Designing a nanobody against a RusA family nuclease from Akkermansia

The target, a RusA family crossover junction endodeoxyribonuclease: MKIFLPIVPPKTTHHSKKIVRIGKFHKLADKPELTEVISDYMSLLQPYAPPRPLSGPIILNLEFVFPWRKSEPKRNRILGKIPMTSKPDRDNMEKTLNDVMTKLGFWTDDAQIFDGRTSKYWGDNVGITIEFAEWRPTK

The starting nanobody: EVKLVESGGGLVQPGGSLRLSCAASGSTFRFLAMGWYRQTPGKQRDLVADIFLNGPTLYGDSVKGRFTISRDNTKNTVYLQMNSLKPEDTAVYYCYGKDSRLESYWGQGTQVTVSS

Predicted structure:
């Protein structure tokens, strides 16, 4: 399945958590900005959740495209997209989206995701592309 | 014109319960999400609870296990059952609804005060 979210990718990720004390233990809690990102993701993705969670191995591909920086040279803009090497970290953006999709019931546990590509760019086609499939033996 | 109206706030003792309600009027559509945020003076608002059209819920960490959100899609109404209330739950509680364009509609807020 392939999904396109026509939004500027949120920069707030799971590293926007704070540590709180509960009795003798310490626990992470979401900051308000992350909570809003999670709510928006859940609103946009809930229609795409399968009727039953996928139970097999998952291949998940993610592409994040941010709008061009104001200072971006024309020679880069003509390429259509270029790698983004600034915050947020690629793995943090992936983790936030994996957690949301797991909670929505796309699959049972994000441990099922065994392979895939996650990439981030500055570019023309601003948004988030999500592509996933259940892995199947070729025989 | 879409309006959201909260009710059920008030003063309650620690350990008590309150039930908040929020009804949307003037809408011919159902919200993708409805929910509650709360705010204390001088602080940013915090998510209390969200409920999504297809049934999923999301709770703030500080209220999990004590608060329960529900919705009646036929009335475009959301409810918040608040149990085991603590002084730190004292805040203005804002209802909201999020439409298919992710535009948010907000109520005017209802005060919840937990004090002896």
């Amino acid at each position: 399945m392939k999904i396109f979210l026509p939004i500027v990718p949120p920069k707030t990720t799971h590293h926007s958590k704070k540590i709180v004390r509960i009795g003798k233990f310490h626990k992470l809690a979401d900051k308000p900005e992350l909570t809003e990102v999670i709510s928006d993701y859940m609103s946009l993705l809930q229609p795409y959740a399968p009727p039953r969670p996928l139970s097999g191995p998952i291949i998940l591909n993610l592409e994040f495209v941010f709008p061009w920086r104001k200072s971006e040279p024309k020679r880069n803009r003509i390429l259509g997209k270029i790698p983004m090497t600034s915050k947020p970290d690629r793995d943090n953006m992936e983790k936030t989206l994996n957690d949301v999709m797991t909670k929505l019931g796309f699959w049972t546990d994000d441990a099922q995701i065994f392979d895939g590509r996650t990439s981030k760019y500055w570019g023309d086609n601003v948004g988030i592309t999500i592509e996933f499939a259940e892995w199947r033996p070729t025989k | 014109e879409v309006k959201l109206v909260e009710s059920g706030g008030g003063l309650v003792q620690p350990g008590g319960s309150l039930r908040l309600s929020c009804a949307a009027s003037g809408s011919t559509f159902r919200f993708l999400a409805m929910g509650w945020y709360r705010q204390t003076p001088g602080k940013q608002r915090d998510l209390v609870a969200d409920i999504f059209l297809n049934g999923p819920t999301l709770y703030g960490d500080s209220v999990k296990g004590r608060f329960t959100i529900s919705r009646d899609n036929t009335k475009n109404t959301v409810y918040l059952q608040m149990n085991s209330l603590k002084p730190e739950d004292t805040a203005v509680y804002y209802c909201y609804g999020k439409d298919s364009r992710l535009e948010s509609y907000w109520g005017q807020g209802t005060q919840v005060t937990v004090s002896s």

The site is mostly helical, spanning target Thr35 to about Pro47, with Lys103 and Leu104 nearby. Binder Phe52 rests on target Ser39, Met42 and Ser43, and binder Lys98 forms a salt bridge with target Asp40. Numbering runs sequentially along each chain, not by an antibody scheme.

Every structure and outcome here is a model's prediction, and none has been checked by experiment. Each round mutates the incumbent, meaning the best binder design so far.

Round 1. Q: With arginine in place of Asn54, is the nanobody predicted to bind less or more avidly than the incumbent? A: Less avidly, so the starting design stays. Asn54, in the CDR2 loop, hydrogen-bonds through its backbone to target Gln46. Arginine could in principle keep that bond while adding length and positive charge, but the variant cannot be placed reliably on the target, so no new contacts explain the loss.

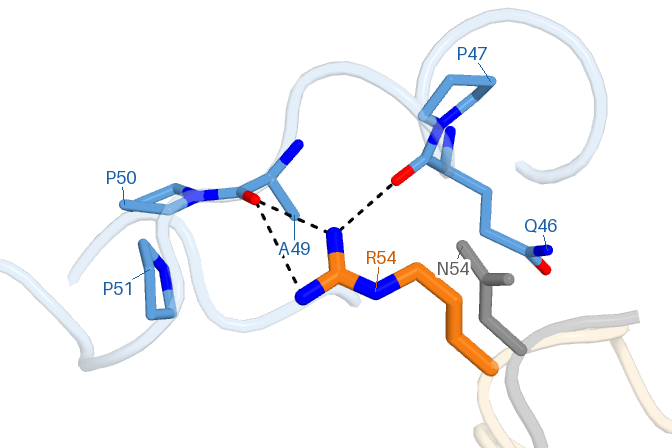
Arginine in place of Asn54 near target Gln46, Pro47 and Ala49, with the old side chain gray, the new one orange and target residues blue. Each close-up shows one of several predicted models, with close polar atoms joined by dashes; only those that persist from model to model count as bonds in the text.

Round 2. Q: True or false: tyrosine in place of Leu32, leucine in place of Asn54 and serine in place of Tyr96 weaken predicted binding. A: True, by a wide margin, and all are dropped. Leu32 in CDR1 and Asn54 both make backbone hydrogen bonds to target Gln46, while Tyr96 in CDR3 grazes target Ser39. The variant has no dependable bound structure. The fit around Gln46 may suffer, but no single mutation can be blamed.

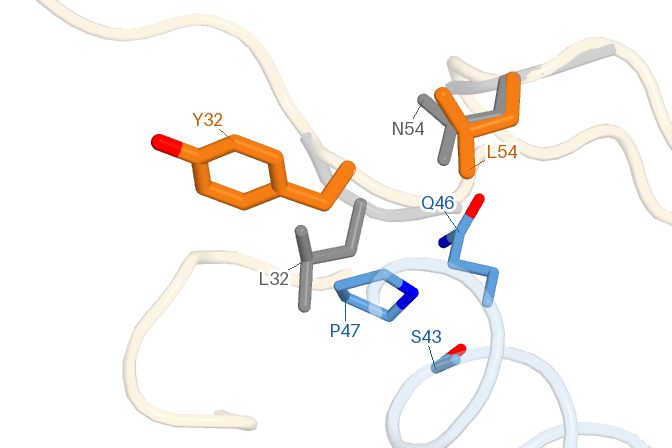
Tyrosine in place of Leu32 and leucine in place of Asn54, overlaid on the earlier pose near target Ser43, Gln46 and Pro47.

Round 3. Q: Are methionine in place of Ala33, valine in place of Tyr96 and arginine in place of Leu102 harmful or helpful to the modelled complex? A: Harmful, and the incumbent stands. Ala33 in CDR1 and Tyr96 only brush the target, whereas Leu102 in CDR3 lies against target Leu44. The new contacts are uncertain, though putting a charge where two leucines meet is one plausible cost.

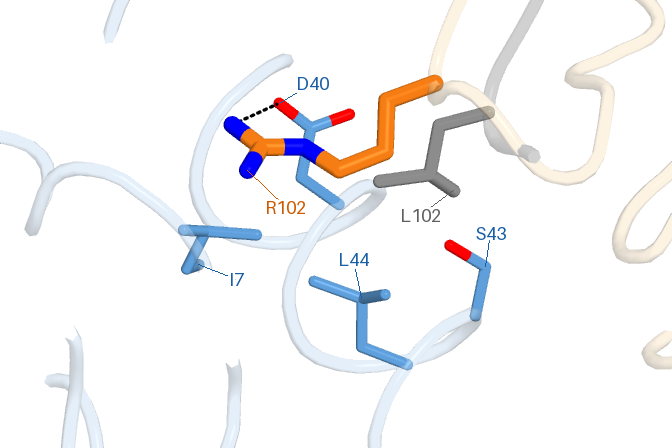
Arginine in place of Leu102, with target Ile7, Asp40, Ser43 and Leu44.

Round 4. Q: Given tyrosine in place of Leu32, serine in place of Asp50 and tyrosine in place of Leu58, should we expect less or more avid binding? A: Far less avid, by prediction, so the set is discarded. In the incumbent's CDR2, Asp50 hydrogen-bonds to target Ser39, and Leu58 nestles against target Ile38 and Ser39. The variant finds no clear placement. Serine may be too short for that bond, and the tyrosines may crowd the helix.

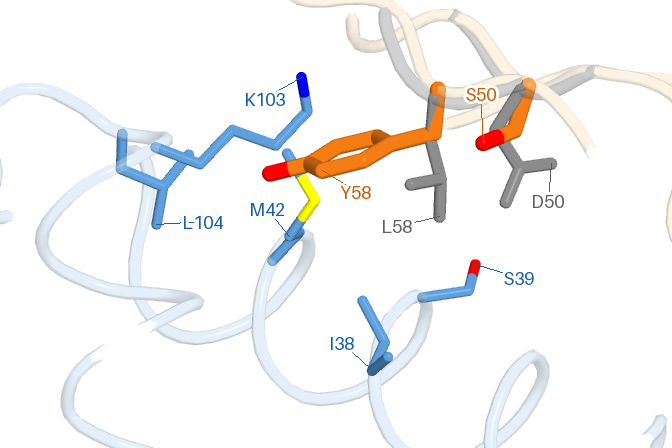
Tyrosine in place of Leu58 and serine in place of Asp50, overlaid on the earlier pose near target Ile38, Ser39 and Met42.

Round 5. Q: True or false: tyrosine in place of Phe52 makes a weaker predicted binder. A: True, and phenylalanine stays. This CDR2 ring covers target Ser39, Met42 and Ser43, and tyrosine adds only a hydroxyl. Without a trustworthy model of the new contacts, we can only infer that the patch lacks room or a partner for that polar group.

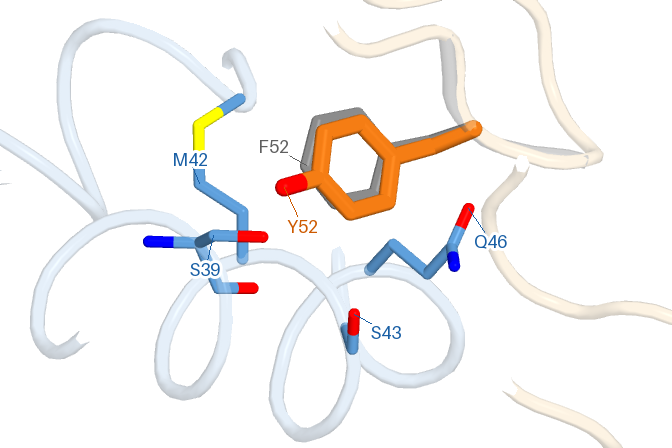
Tyrosine in place of Phe52, overlaid on the earlier pose near target Ser39, Met42 and Ser43.

Round 6. Q: Is glycine in place of Leu58 harmful or helpful to the predicted complex? A: Very harmful, so leucine is retained. Glycine has no side chain to lay against target Ile38 and Ser39, and the binder's position becomes uncertain. Since this mutation comes alone, it suggests that leucine supplies important nonpolar packing, though a looser backbone may also contribute.

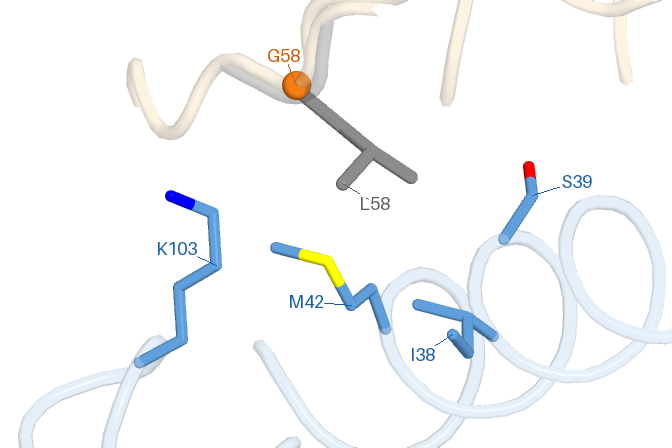
Glycine in place of Leu58, overlaid on the earlier pose near target Ile38, Ser39 and Met42.

Round 7. Q: Can you tell me whether tryptophan in place of Leu32 gives less or more avid predicted binding? A: Less avid, and it is set aside. Leu32 bonds to target Gln46 through its backbone, which must therefore sit close to the helix. A bulky double ring might hinder that approach, although the variant's contacts remain unresolved.

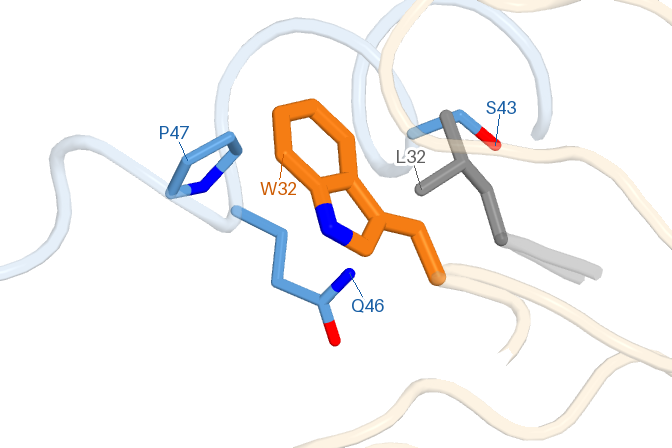
Tryptophan in place of Leu32, with target Ser43, Gln46 and Pro47.

Round 8. Q: True or false: tyrosine in place of Leu32, tyrosine in place of Phe52 and tryptophan in place of Thr57 lower the computed affinity. A: True, sharply, and none is kept. Thr57 in CDR2 makes a backbone hydrogen bond to target Lys103, so three contact positions grow at once, and no convincing arrangement emerges. Tyr52 is unfavorable by itself, and the other large rings may add crowding.

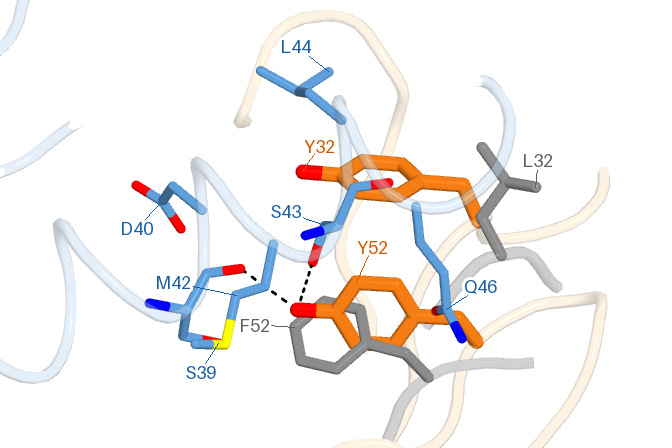
Tyrosines in place of Phe52 and Leu32, with target Ser39, Met42, Ser43 and Gln46.

Round 9. Q: Do tyrosine in place of Leu32, isoleucine in place of Phe52 and glycine in place of Leu102 harm or help the modelled complex? A: They harm it greatly, leaving the incumbent unchanged. The binder gives up its flat ring over target Met42 and its side chain against target Leu44, while gaining bulk near target Gln46. Lost packing is a reasonable guess, but the variant cannot be positioned with confidence.

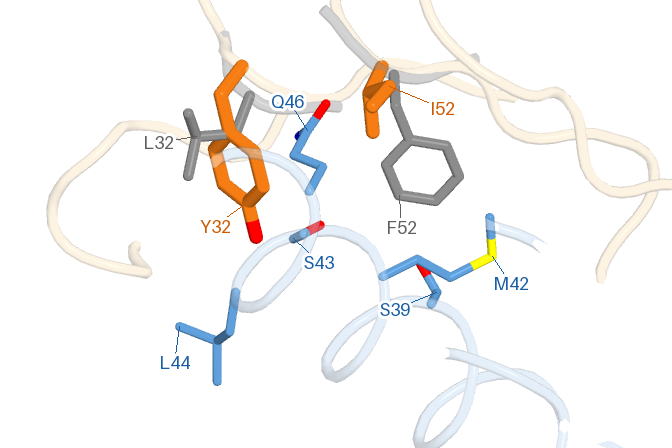
Isoleucine in place of Phe52 and tyrosine in place of Leu32, overlaid on the earlier pose near target Met42, Ser43 and Gln46.

Round 10. Q: With leucine in place of Phe52, is the nanobody expected to bind less or more avidly? A: Less avidly, so Phe52 remains. Leucine is still nonpolar, yet it yields no well-defined complex. Taken with the tyrosine result, this suggests that the patch at target Ser39, Met42 and Ser43 selects for shape as well as hydrophobicity.

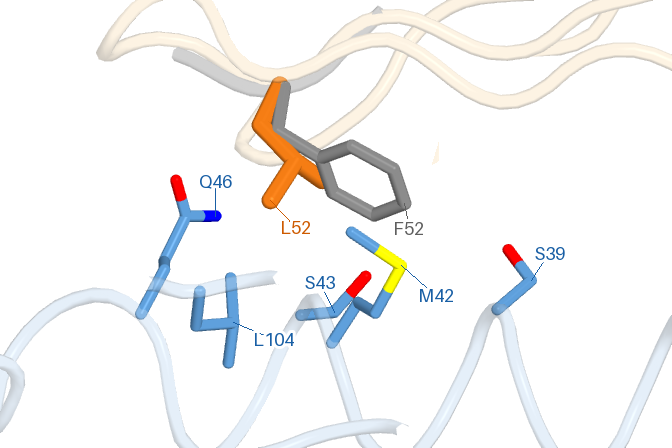
Leucine in place of Phe52, overlaid on the earlier pose near target Ser39, Met42 and Ser43.

Round 11. Q: True or false: threonine in place of Arg30, glycine in place of Asn54 and threonine in place of Ser104 weaken modelled binding. A: True, and they are dropped. Binder Arg30 in CDR1 and Ser104 in CDR3 have no consistent target partners. Glycine might loosen the backbone that bonds to target Gln46, but the new geometry is unclear and the three effects cannot be separated.

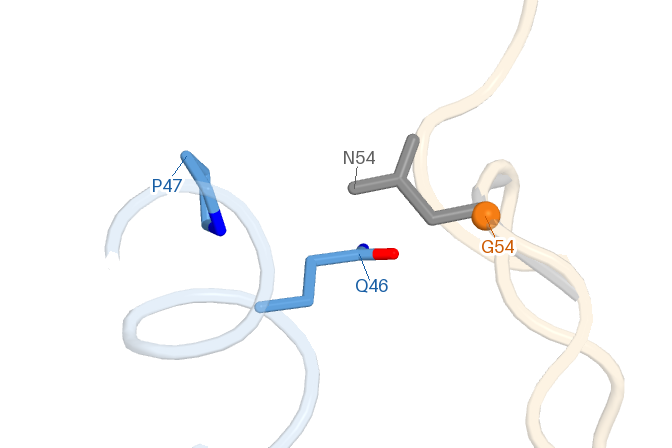
Glycine in place of Asn54, overlaid on the earlier pose near target Gln46 and Pro47.

Round 12. Q: Is glutamine in place of Leu53 harmful or helpful to the predicted complex? A: Helpful, and this variant becomes the incumbent. Leu53 in CDR2 only skims target Gln46. With glutamine, the binder shifts and position 53 makes a backbone hydrogen bond to that residue. Because the bond uses the backbone, the polar side chain probably acts indirectly, perhaps letting the loop settle more favorably.

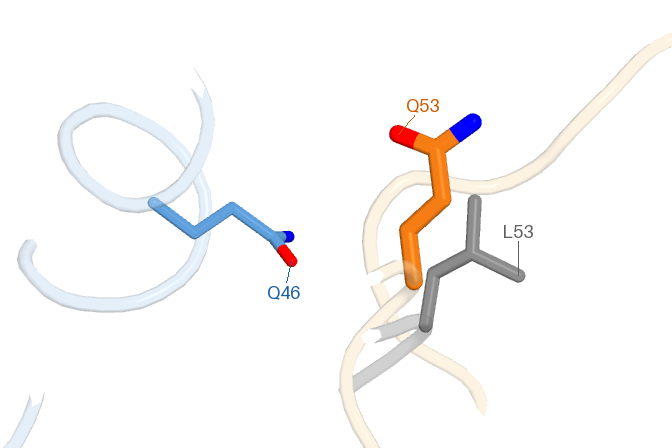
Glutamine in place of Leu53, with target Gln46.

Round 13. Q: Do glycine in place of Phe52, leucine in place of Pro56 and isoleucine in place of Ser100 make predicted binding less or more avid? A: Far less avid, so the Gln53 design stays. The ring at 52 disappears, as does the rigid CDR2 proline that leans on target Leu104. Ser100 in CDR3 hardly meets target Leu44. No reliable complex results, possibly because CDR2 loses both packing and stiffness.

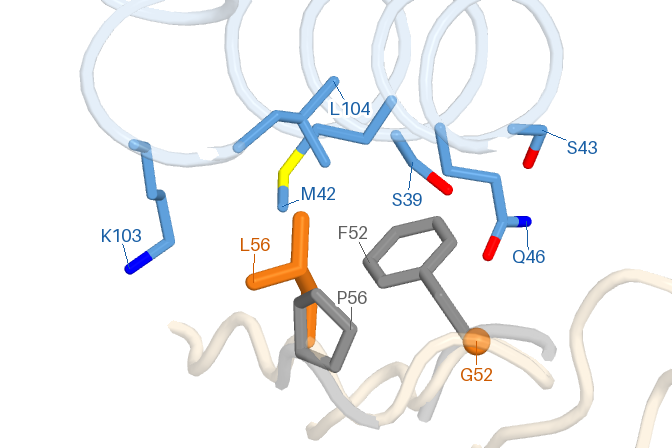
Glycine in place of Phe52 and leucine in place of Pro56, overlaid on the earlier pose near target Met42, Lys103 and Leu104.

Round 14. Q: True or false: aspartate in place of Phe52 makes a weaker predicted binder. A: True, much weaker, and it is rejected. A short, charged side chain replaces the ring against target Met42. Its contacts cannot be assigned, but it would presumably sacrifice packing and be costly to bury away from water.

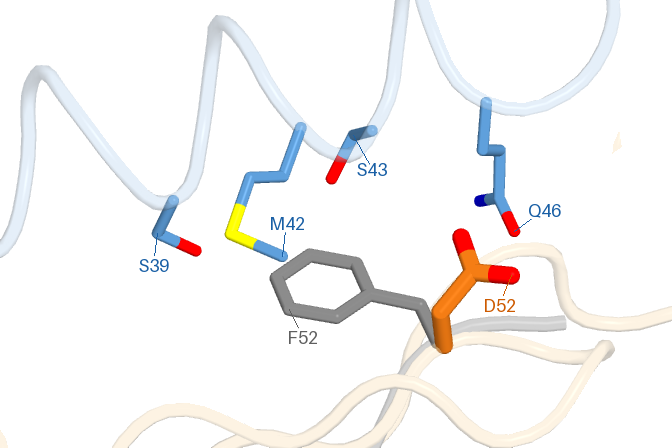
Aspartate in place of Phe52, overlaid on the earlier pose near target Ser39, Met42 and Ser43.

Round 15. Q: Are arginine in place of Asn54, aspartate in place of Ser100 and lysine in place of Ser104 harmful or helpful to the modelled complex? A: Very helpful, and all three join Gln53 in the new incumbent. By now Asn54 has both its own backbone bond to target Gln46 and a hydrogen bond to that residue's backbone. The longer arginine keeps these, lies along target Gln46 and Pro47, and hydrogen-bonds to the backbone of target Ala49. As the binder shifts, its framework Leu47 meets target Glu36, and its Lys98 gains hydrogen bonds to target Ser43 and the Ser39 backbone. Neither binder Asp100 nor Lys104 holds a steady contact. Yet arginine alone loses in round 1, so any benefit from it seems to depend on Gln53, the CDR3 mutations, or both.

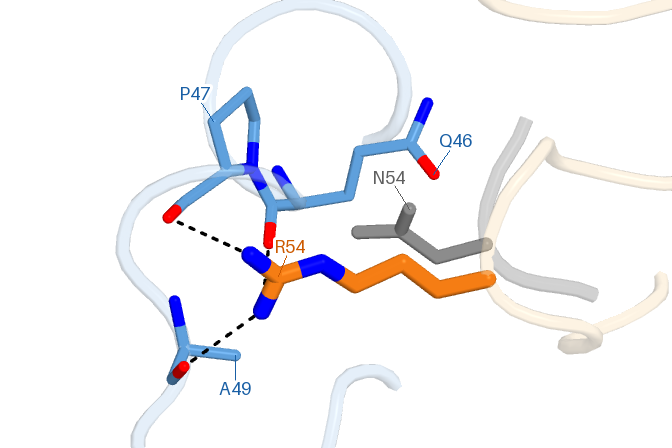
Arginine in place of Asn54, with target Gln46, Pro47 and Ala49.

Round 16. Q: With isoleucine in place of Phe52, threonine in place of Leu58 and threonine in place of Leu102, is computed binding less or more avid? A: Far less avid, and the incumbent holds. Alongside Phe52, Leu58 now spans target Thr35, Ile38, Ser39 and Met42, while Leu102 covers target Asp40 and Leu44. Smaller side chains that branch near the backbone probably cover this helix poorly, though their placement is uncertain.

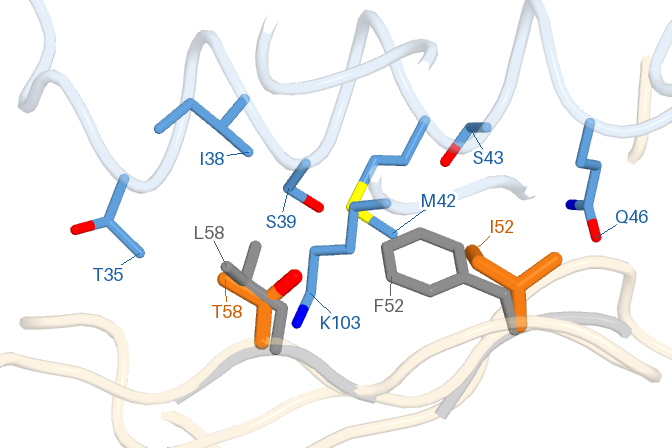
Threonine in place of Leu58 and isoleucine in place of Phe52, overlaid on the earlier pose near target Ile38, Ser39 and Met42.

Round 17. Q: True or false: glutamine in place of Leu32, serine in place of Lys98 and arginine in place of Leu102 weaken predicted binding. A: True, greatly, and none is adopted. Lys98 in CDR3 pairs with target Asp40 and hydrogen-bonds to target Ser39 and Ser43, while the two leucines rest on the same helix. The variant gives no credible bound arrangement. Serine lacks lysine's charge and reach, but losing the leucines may matter too.

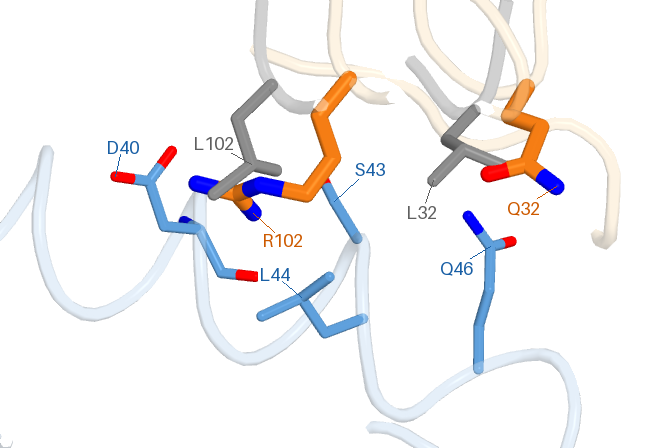
Arginine in place of Leu102 and glutamine in place of Leu32, overlaid on the earlier pose near target Asp40, Ser43, Leu44 and Gln46.

The best design comes from round 15 and carries Gln53, Arg54, Asp100 and Lys104. It is predicted to be far better than the start, with moderate confidence in its interface.

Its sequence: EVKLVESGGGLVQPGGSLRLSCAASGSTFRFLAMGWYRQTPGKQRDLVADIFQRGPTLYGDSVKGRFTISRDNTKNTVYLQMNSLKPEDTAVYYCYGKDDRLEKYWGQGTQVTVSS

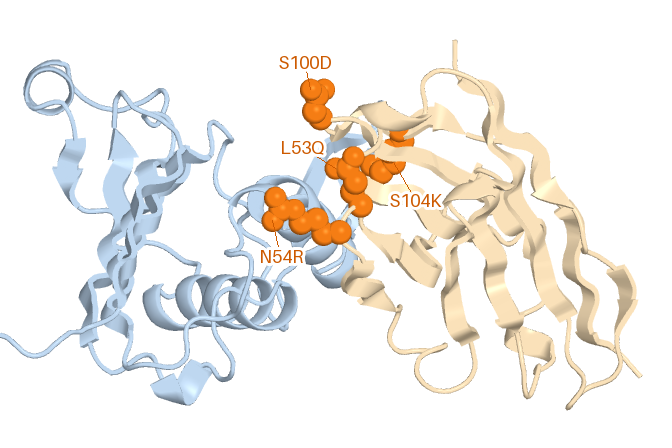
The whole final complex, with the target pale blue, the binder pale orange and the side chains that differ from the start as orange spheres.

What does this target want from a binder? The predictions favor well-fitted nonpolar side chains along its helix, most clearly phenylalanine at binder position 52 and leucine at 58, supported by Leu32, Leu47, Pro56 and Leu102. The favored design also has polar anchors, none tested alone: binder Lys98 for target Asp40, Ser39 and Ser43, binder Asp50 for target Ser39, and binder Tyr37 for target Glu36.

Around target Gln46, the predictions favor backbone hydrogen bonds from binder positions 32, 53 and 54, with glutamine at 53 and, in the company of Gln53, Asp100 and Lys104, a long arginine at 54. They disfavor every replacement tried for Phe52, removal of the Leu58 side chain and tryptophan at 32. Tyrosine at 32 and changes at 98 or 102 also look unpromising, though that evidence comes only from combined mutations.